The starting design is a 93-residue minibinder that lies along an exposed strand of its target, a nucleotidyltransferase domain-containing protein from Eubacteriales. All structures and binding outcomes described here are computed, and none has been measured.

Target sequence: MEFDEVILLEKIIEYIKQKYNPLSIILYGSYANGTNNLNSDFDALVISYDHEQFHDTSFVNDIQLDVFVYPASYFDGEFDCNNLY

Starting binder sequence: SPPYHIYAAPGLSGRPRLLKAVRLESKKGKKALLWIPRFENGRPMAFLNLSKGVSEEEREELLEKAIKIIREVFEDEEEAEEAIRMLEELLRR

Backbone model:
């Protein structure tokens, strides 16, 4: 892993940690495959202790996020698949 | 630092959809969270978050429970077995 990629991932992961207090982070897409480039979205699925369902498309250090957030409370009861997005 | 789990799931892209989310418990009371997304592109997947302090025996018990649910969720047996294989690989990381 190149030095710049390590720093970029650390910054994005820290953003997710601070904003979502995650239970779990699933990286997918180009960053999970190692085929990412400067134009790649950062794709992740986040299970959050503190946050409602949300689709985070913010920019972090010029990388566009494509992060889907689900509340951990979904494991406590029923959920409706049609309302997940 | 609060505990969390990070997984890398190569070969998946597009918008995920959540097919199942359930809480599992071992005979000794150890907990796990099973969730099964479906992505627009890529292979079937399943994820199992284990609570801390889970013994190897309890891990296997919880995995067996998860496998039964995965087989119920996926209509295609081949897809279910692929999701199971990927789950087992992720747990070894």
């Amino acid at each position: 892993m190149e030095f710049d990629e390590v720093i970029l991932l650390e910054k994005i992961i820290e953003y997710i940690k601070q904003k979502y207090n995650p239970l779990s982070i699933i990286l997918y897409g180009s960053y999970a495959n190692g085929t990412n480039n400067l134009n790649s979205d950062f794709d992740a699925l986040v299970i959050s202790y503190d946050h409602e369902q949300f689709h985070d498309t913010s920019f972090v250090n010029d990388i566009q996020l494509d992060v889907f957030v689900y509340p951990a409370s979904y494991f406590d009861g029923e959920f409706d698949c049609n309302n997940l997005y | 630092s609060p505990p969390y789990h990070i997984y890398a799931a190569p070969g998946l892209s597009g918008r995920p959809r959540l097919l199942k989310a359930v809480r599992l418990e071992s005979k000794k009371g150890k907990k796990a969270l099973l969730w099964i997304p479906r992505f627009e592109n890529g292979r079937p997947m399943a994820f199992l978050n284990l609570s801390k302090g889970v013994s190897e025996e309890e891990r296997e018990e919880l995995l067996e429970k998860a496998i039964k649910i995965i087989r119920e969720v996926f209509e295609d047996e081949e897809e279910a077995e692929e999701a199971i294989r990927m789950l087992e690989e992720l747990l070894r990381r």

The binder's first strand pairs with the target's, with backbone hydrogen bonds from H5, Y7 and A9 to target L23, I25 and L27. The following loop bonds to target G29 and N33, while the other binder strands cover a hydrophobic face that includes target I26, L45, I47, Y70 and F75. Each variant is built on and compared with the parent, the best design so far. Residues belong to the binder unless marked as the target's.

The first variant, L19M with F39I, is predicted to bind worse than the starting design. In the parent, L19 on the second strand has no stable target contact, and F39 on the third rests against target Y28. Losing this aromatic pairing may be the cost, but the variant yields no reliable pose in which to check.

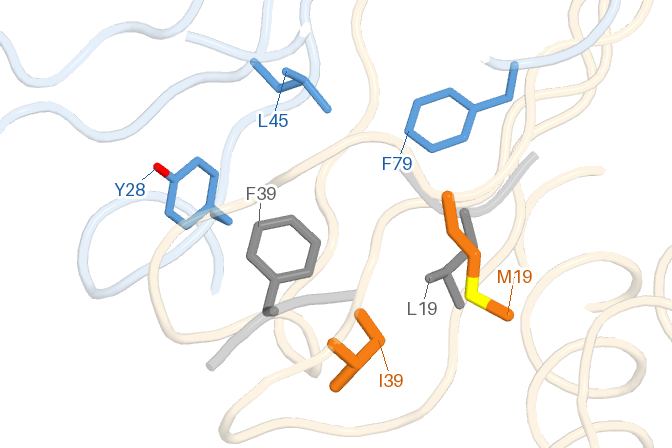
L19M and F39I are shown with target Y28, L45 and F79, with old side chains in gray, new ones in orange and target residues in blue. In every panel, a dashed line is a polar contact in that particular model; a bond that most other predictions lack is treated as absent in the text.

S1R with W35Y is predicted to be harmless, with no clear gain. The terminal arginine forms a hydrogen bond to target N21. On the third strand, the smaller Y35 keeps tryptophan's contacts with target I26 and F75, gives up target L45 and I47, and bonds to target S24. The new polar contacts may offset the lost packing.

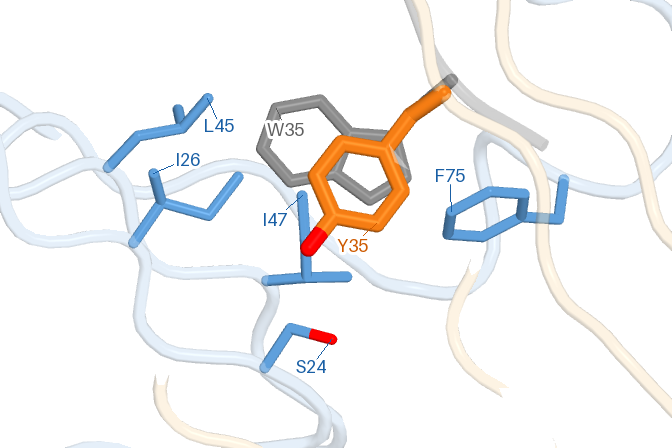
W35Y is shown with target S24, I26, L45, I47 and F75.

V22I with P37F is predicted to boost binding greatly, and this variant becomes the parent. Position 22, on the second strand, only grazes target F75 before and after. On the third strand, P37 scarcely reaches target L45, whereas F37 lies against both target L45 and Y70. Phenylalanine plausibly fills this hydrophobic site and suits a strand better than proline, though neither replacement is tested alone. The binder also shifts: I6, L12 and L33 gain target I13, Y28 and F79, respectively, while W35 leaves target I26 and L45, and L33 leaves target L23.

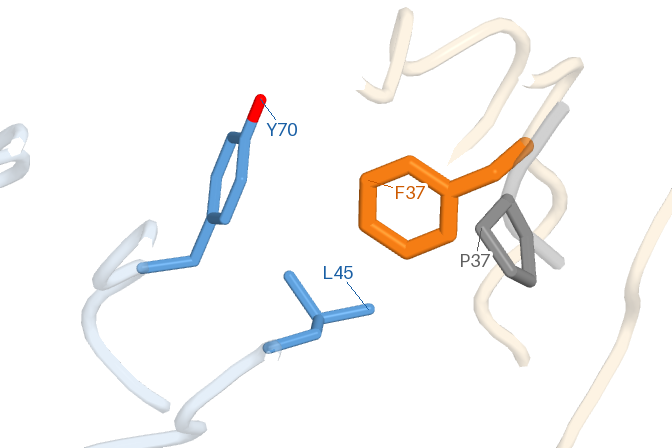
P37F is shown with target L45 and Y70.

With L12E, I22L and A32T, the design is far less likely to bind, by the model. Loop residue L12 packs against target Y28 and makes a backbone bond to target G29, and glutamate retains neither. Positions 22 and 32 lose only glancing contacts, and the pose moves. A charge in place of the loop's hydrophobic anchor is the likeliest cause.

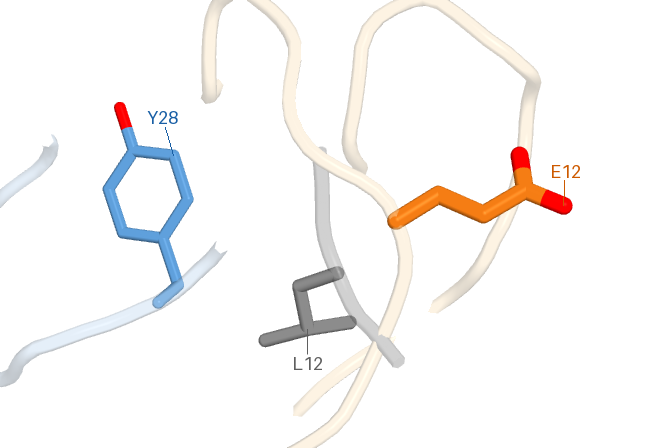
L12E is shown with target Y28.

The combination of A9L, L33V and F47Q underperforms in silico. L9 keeps the backbone bond to target L27 and adds contact with target I26, while V33 trades target F79 for target Y74. On the fourth strand, Q47 abandons phenylalanine's packing on target I26 and I47 and bonds to target S24, which N49 releases. Lost hydrophobic cover or extra bulk at position 9 could each explain the decline.

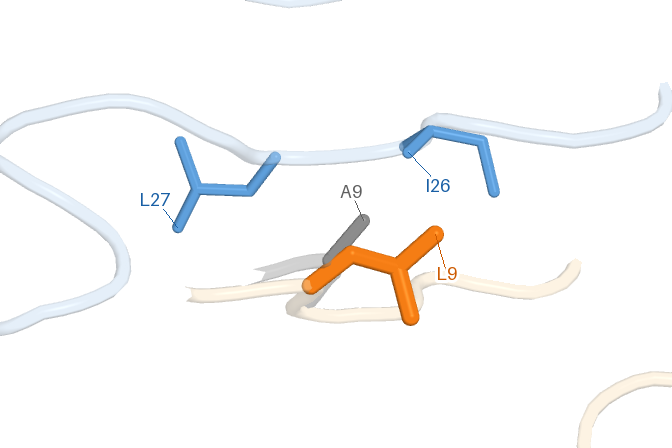
A9L is shown with target I26 and L27.

P2M, A8R and L12I together leave predicted binding about the same. M2 stays against target Y49, and R8 extends from target A32 to target L27. I12 preserves both the packing on target Y28 and the bond to target G29, suggesting that another aliphatic side chain can serve here.

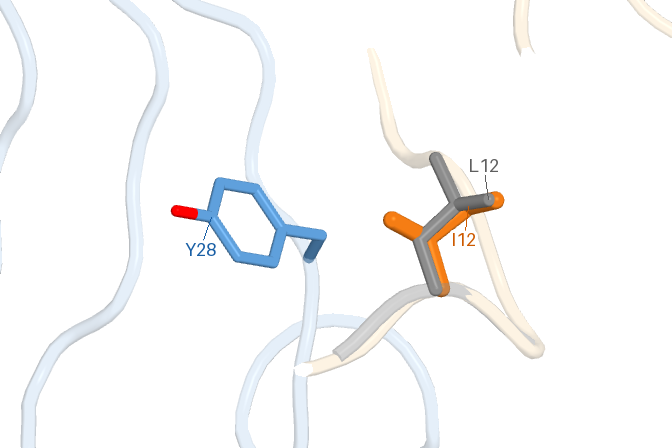
L12I is shown with target Y28.

A variant carrying Y7D, P10D and R15H performs on a par with the parent in silico. D7 loses contact with target I26 but keeps the strand pairing, which uses only its backbone. D10 bonds to target N33 as G11 lets go of it. Loop residue H15 still lies on target F68 but lacks arginine's hydrogen bond to target H55, so that bond appears dispensable in this setting.

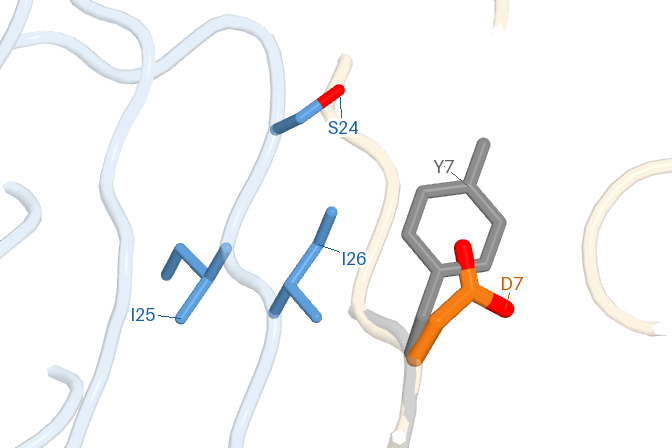
Y7D is shown with target S24, I25 and I26.

R15Q, L18E and F37Y are predicted to diminish binding sharply. Q15 loses the bond to target H55, but so does the tolerated H15. E18 still touches target Y70 and Y74, and Y37 still touches target L45 and Y70. With the partners so little changed, the penalty may come from placing a carboxylate and a hydroxyl against a largely nonpolar surface.

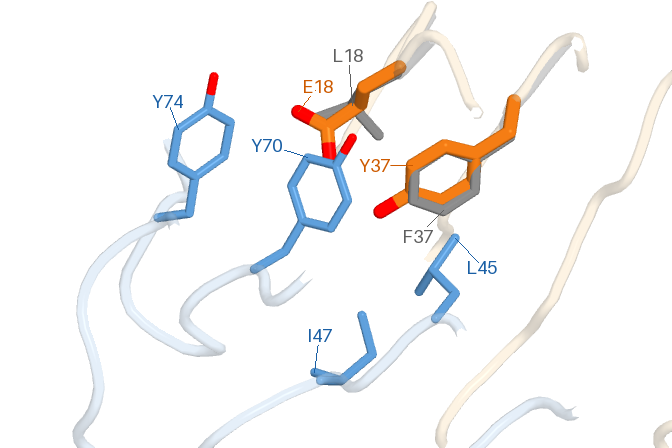
F37Y and L18E are shown with target L45, I47, Y70 and Y74.

The set A9S, R15K and F39T is predicted to be very harmful. The model cannot place this variant with confidence, so the fate of the parent's contacts with target L27, H55, F68 and Y28 is unknown. As with F39I, an uncertain pose accompanies removal of the ring at position 39, which points to F39 without isolating it.

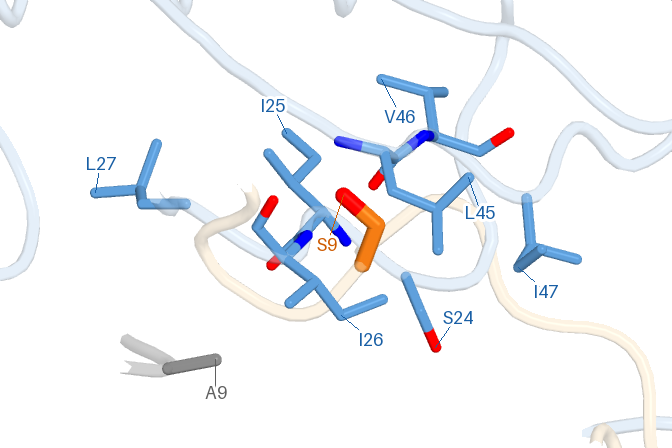
A9S is shown in the variant laid onto the parent's pose, with target S24, I25, I26, L27, L45, V46 and I47.

A8V, L91F and R93Q together outperform the parent in silico, and all three are carried forward. V8 packs on target A32 as alanine does, and positions 91 and 93, at the binder's C-terminal end, make no lasting target contact. Target F79 passes from L33 to A21. These contacts do not explain the gain, although valine's preference for strands might steady the paired edge.

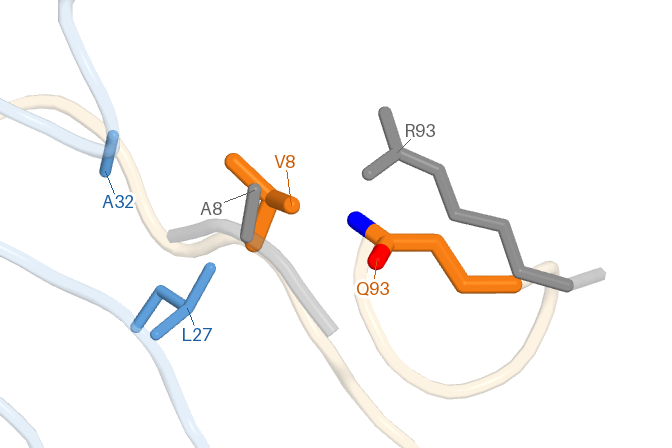
A8V and R93Q are shown with target L27 and A32.

Against this new parent, K20R with R23F is about equally likely to bind, by the model. Both sit on the second strand. R20 loses lysine's faint contacts with target E78 and C81, F23 rests on target F75 as arginine does, and L18 leaves target Y74. An aromatic ring at position 23 brings no evident advantage.

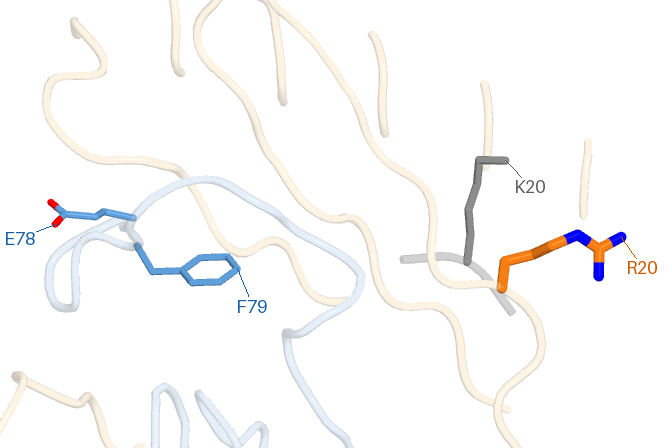
K20R is shown with target E78 and F79.

Introducing P3S, A9I and L12I is predicted to diminish binding. Position 3 remains peripheral, and I12 keeps leucine's contacts, as it did when tolerated earlier. I9 retains its backbone bond and reaches target I26, while R23 loses target F75. Both larger side chains tried at position 9 thus add a contact in variants that underperform, possibly because they crowd the paired strands.

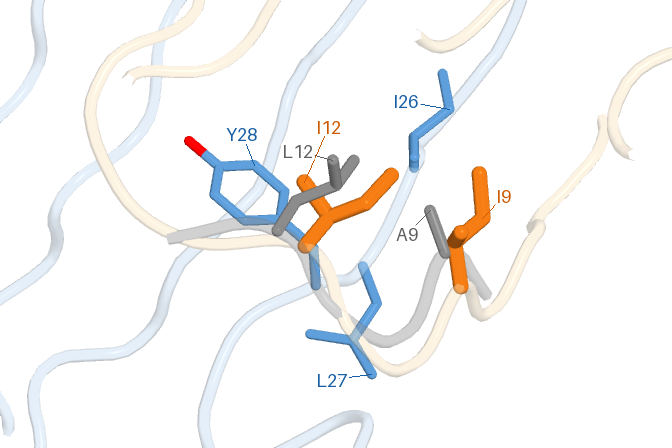
A9I and L12I are shown with target I26, L27 and Y28.

P10L with I22L has a neutral predicted effect. In the loop, L10 settles on target A32, which proline only brushes, but G11 loses its bond to target N33. L22 drops isoleucine's contact with target E78, and A21 leaves target F79. The tolerance of I22L here strengthens the suspicion that L12E drove the earlier loss.

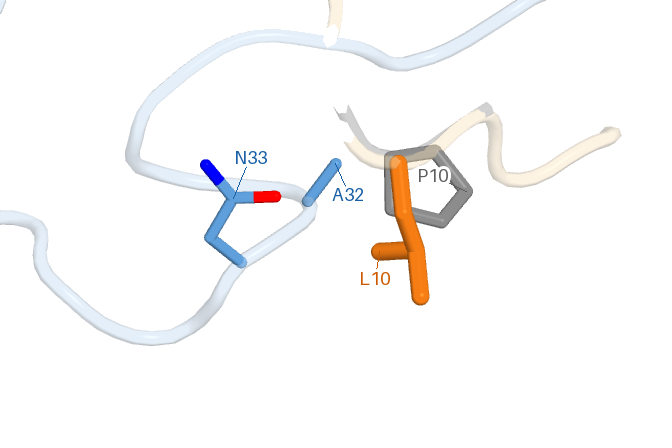
P10L is shown with target A32 and N33.

The pair H5R and R23T is predicted to bind neither better nor worse. R5 maintains the backbone bonds to target L23 and I25 and also reaches target Y85. T23 contacts target F79 in place of target F75, and L33 picks up target F79 and L84. This edge of the interface seems able to rearrange at little cost.

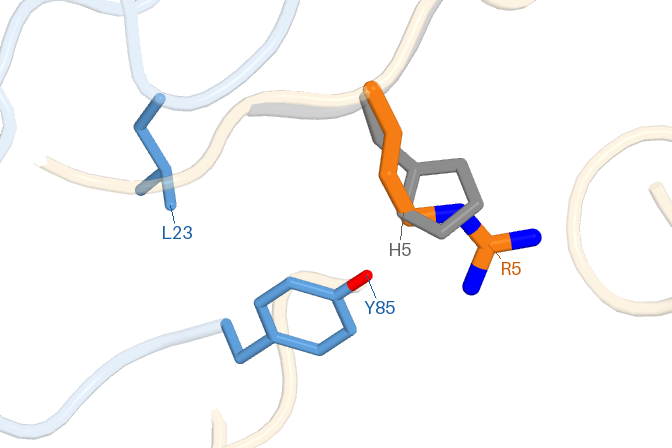
H5R is shown with target L23 and Y85.

With G14V, R15E and L19F, the design is predicted to bind far worse. V14 loses glycine's backbone bond to target Y28, E15 keeps target F68 but not target H55, and F19 has no persistent contact. Valine may disfavor a loop shape that glycine allows, and the charge reversal at position 15 may add to the loss.

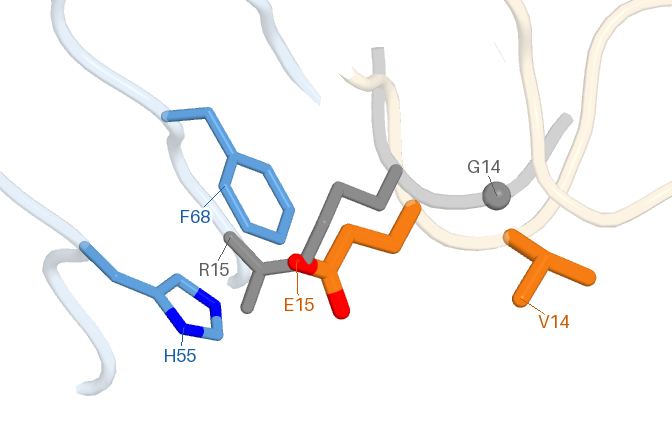
R15E and G14V are shown with target H55 and F68.

P2L with I6L is predicted to be harmless but no improvement. L2 keeps target Y49 and loses target N21, while L6 keeps target I25 and loses target I13. The contacts given up appear to be secondary.

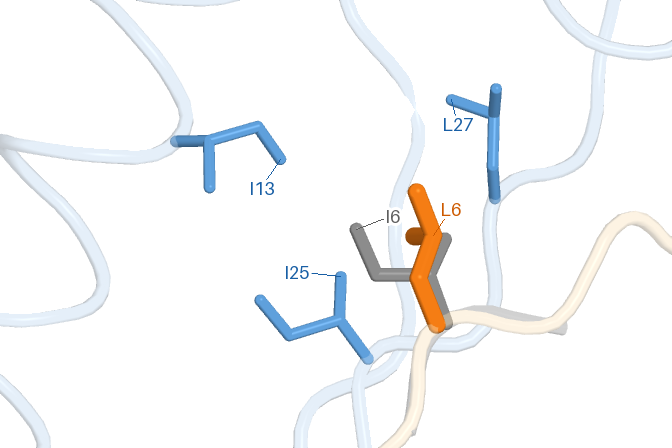
I6L is shown with target I13, I25 and L27.

The best design overall carries V22I, P37F, A8V, L91F and R93Q. It is predicted to bind far better than the starting design, and its interface is modelled with confidence.

Final binder sequence: SPPYHIYVAPGLSGRPRLLKAIRLESKKGKKALLWIFRFENGRPMAFLNLSKGVSEEEREELLEKAIKIIREVFEDEEEAEEAIRMLEELFRQ

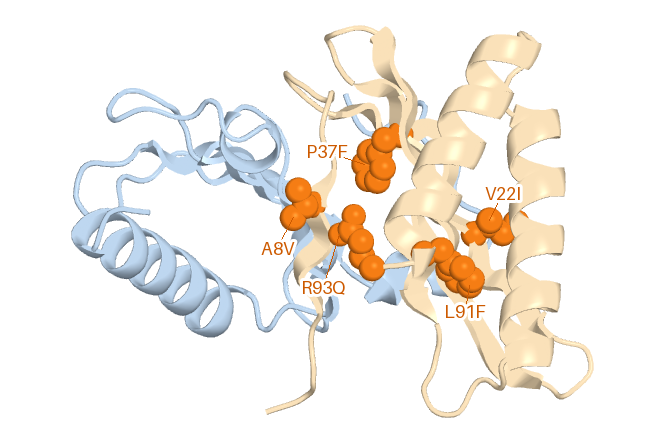
The final complex is shown with the target in pale blue, the binder in pale orange and the side chains that differ from the start as orange spheres.

For this target, the predictions favor a binder strand that pairs with target L23, I25 and L27 through positions 5, 7 and 9. Side chains can vary at 5 and 7, but alanine is preferred at 9, where leucine, isoleucine and serine all occur in variants that underperform. The next loop does best with glycine at 14 and leucine or isoleucine at 12, against target Y28. At 15, arginine or histidine over target F68 fares well, whereas glutamine, lysine and glutamate appear only in variants predicted to bind far worse.

On the hydrophobic face, the model favors F37 against target L45 and Y70, L18 among target Y70, Y74, F79 and L84, F39 on target Y28, and F47 on target I26 and I47, with an aromatic residue at 35. Positions 2, 10 and 23 are more permissive. Because replacements are always tested in groups, these assignments remain inferences. The predictions argue against acidic residues at 12 and 18, polar groups at 37 and 47, and loss of the ring at 39.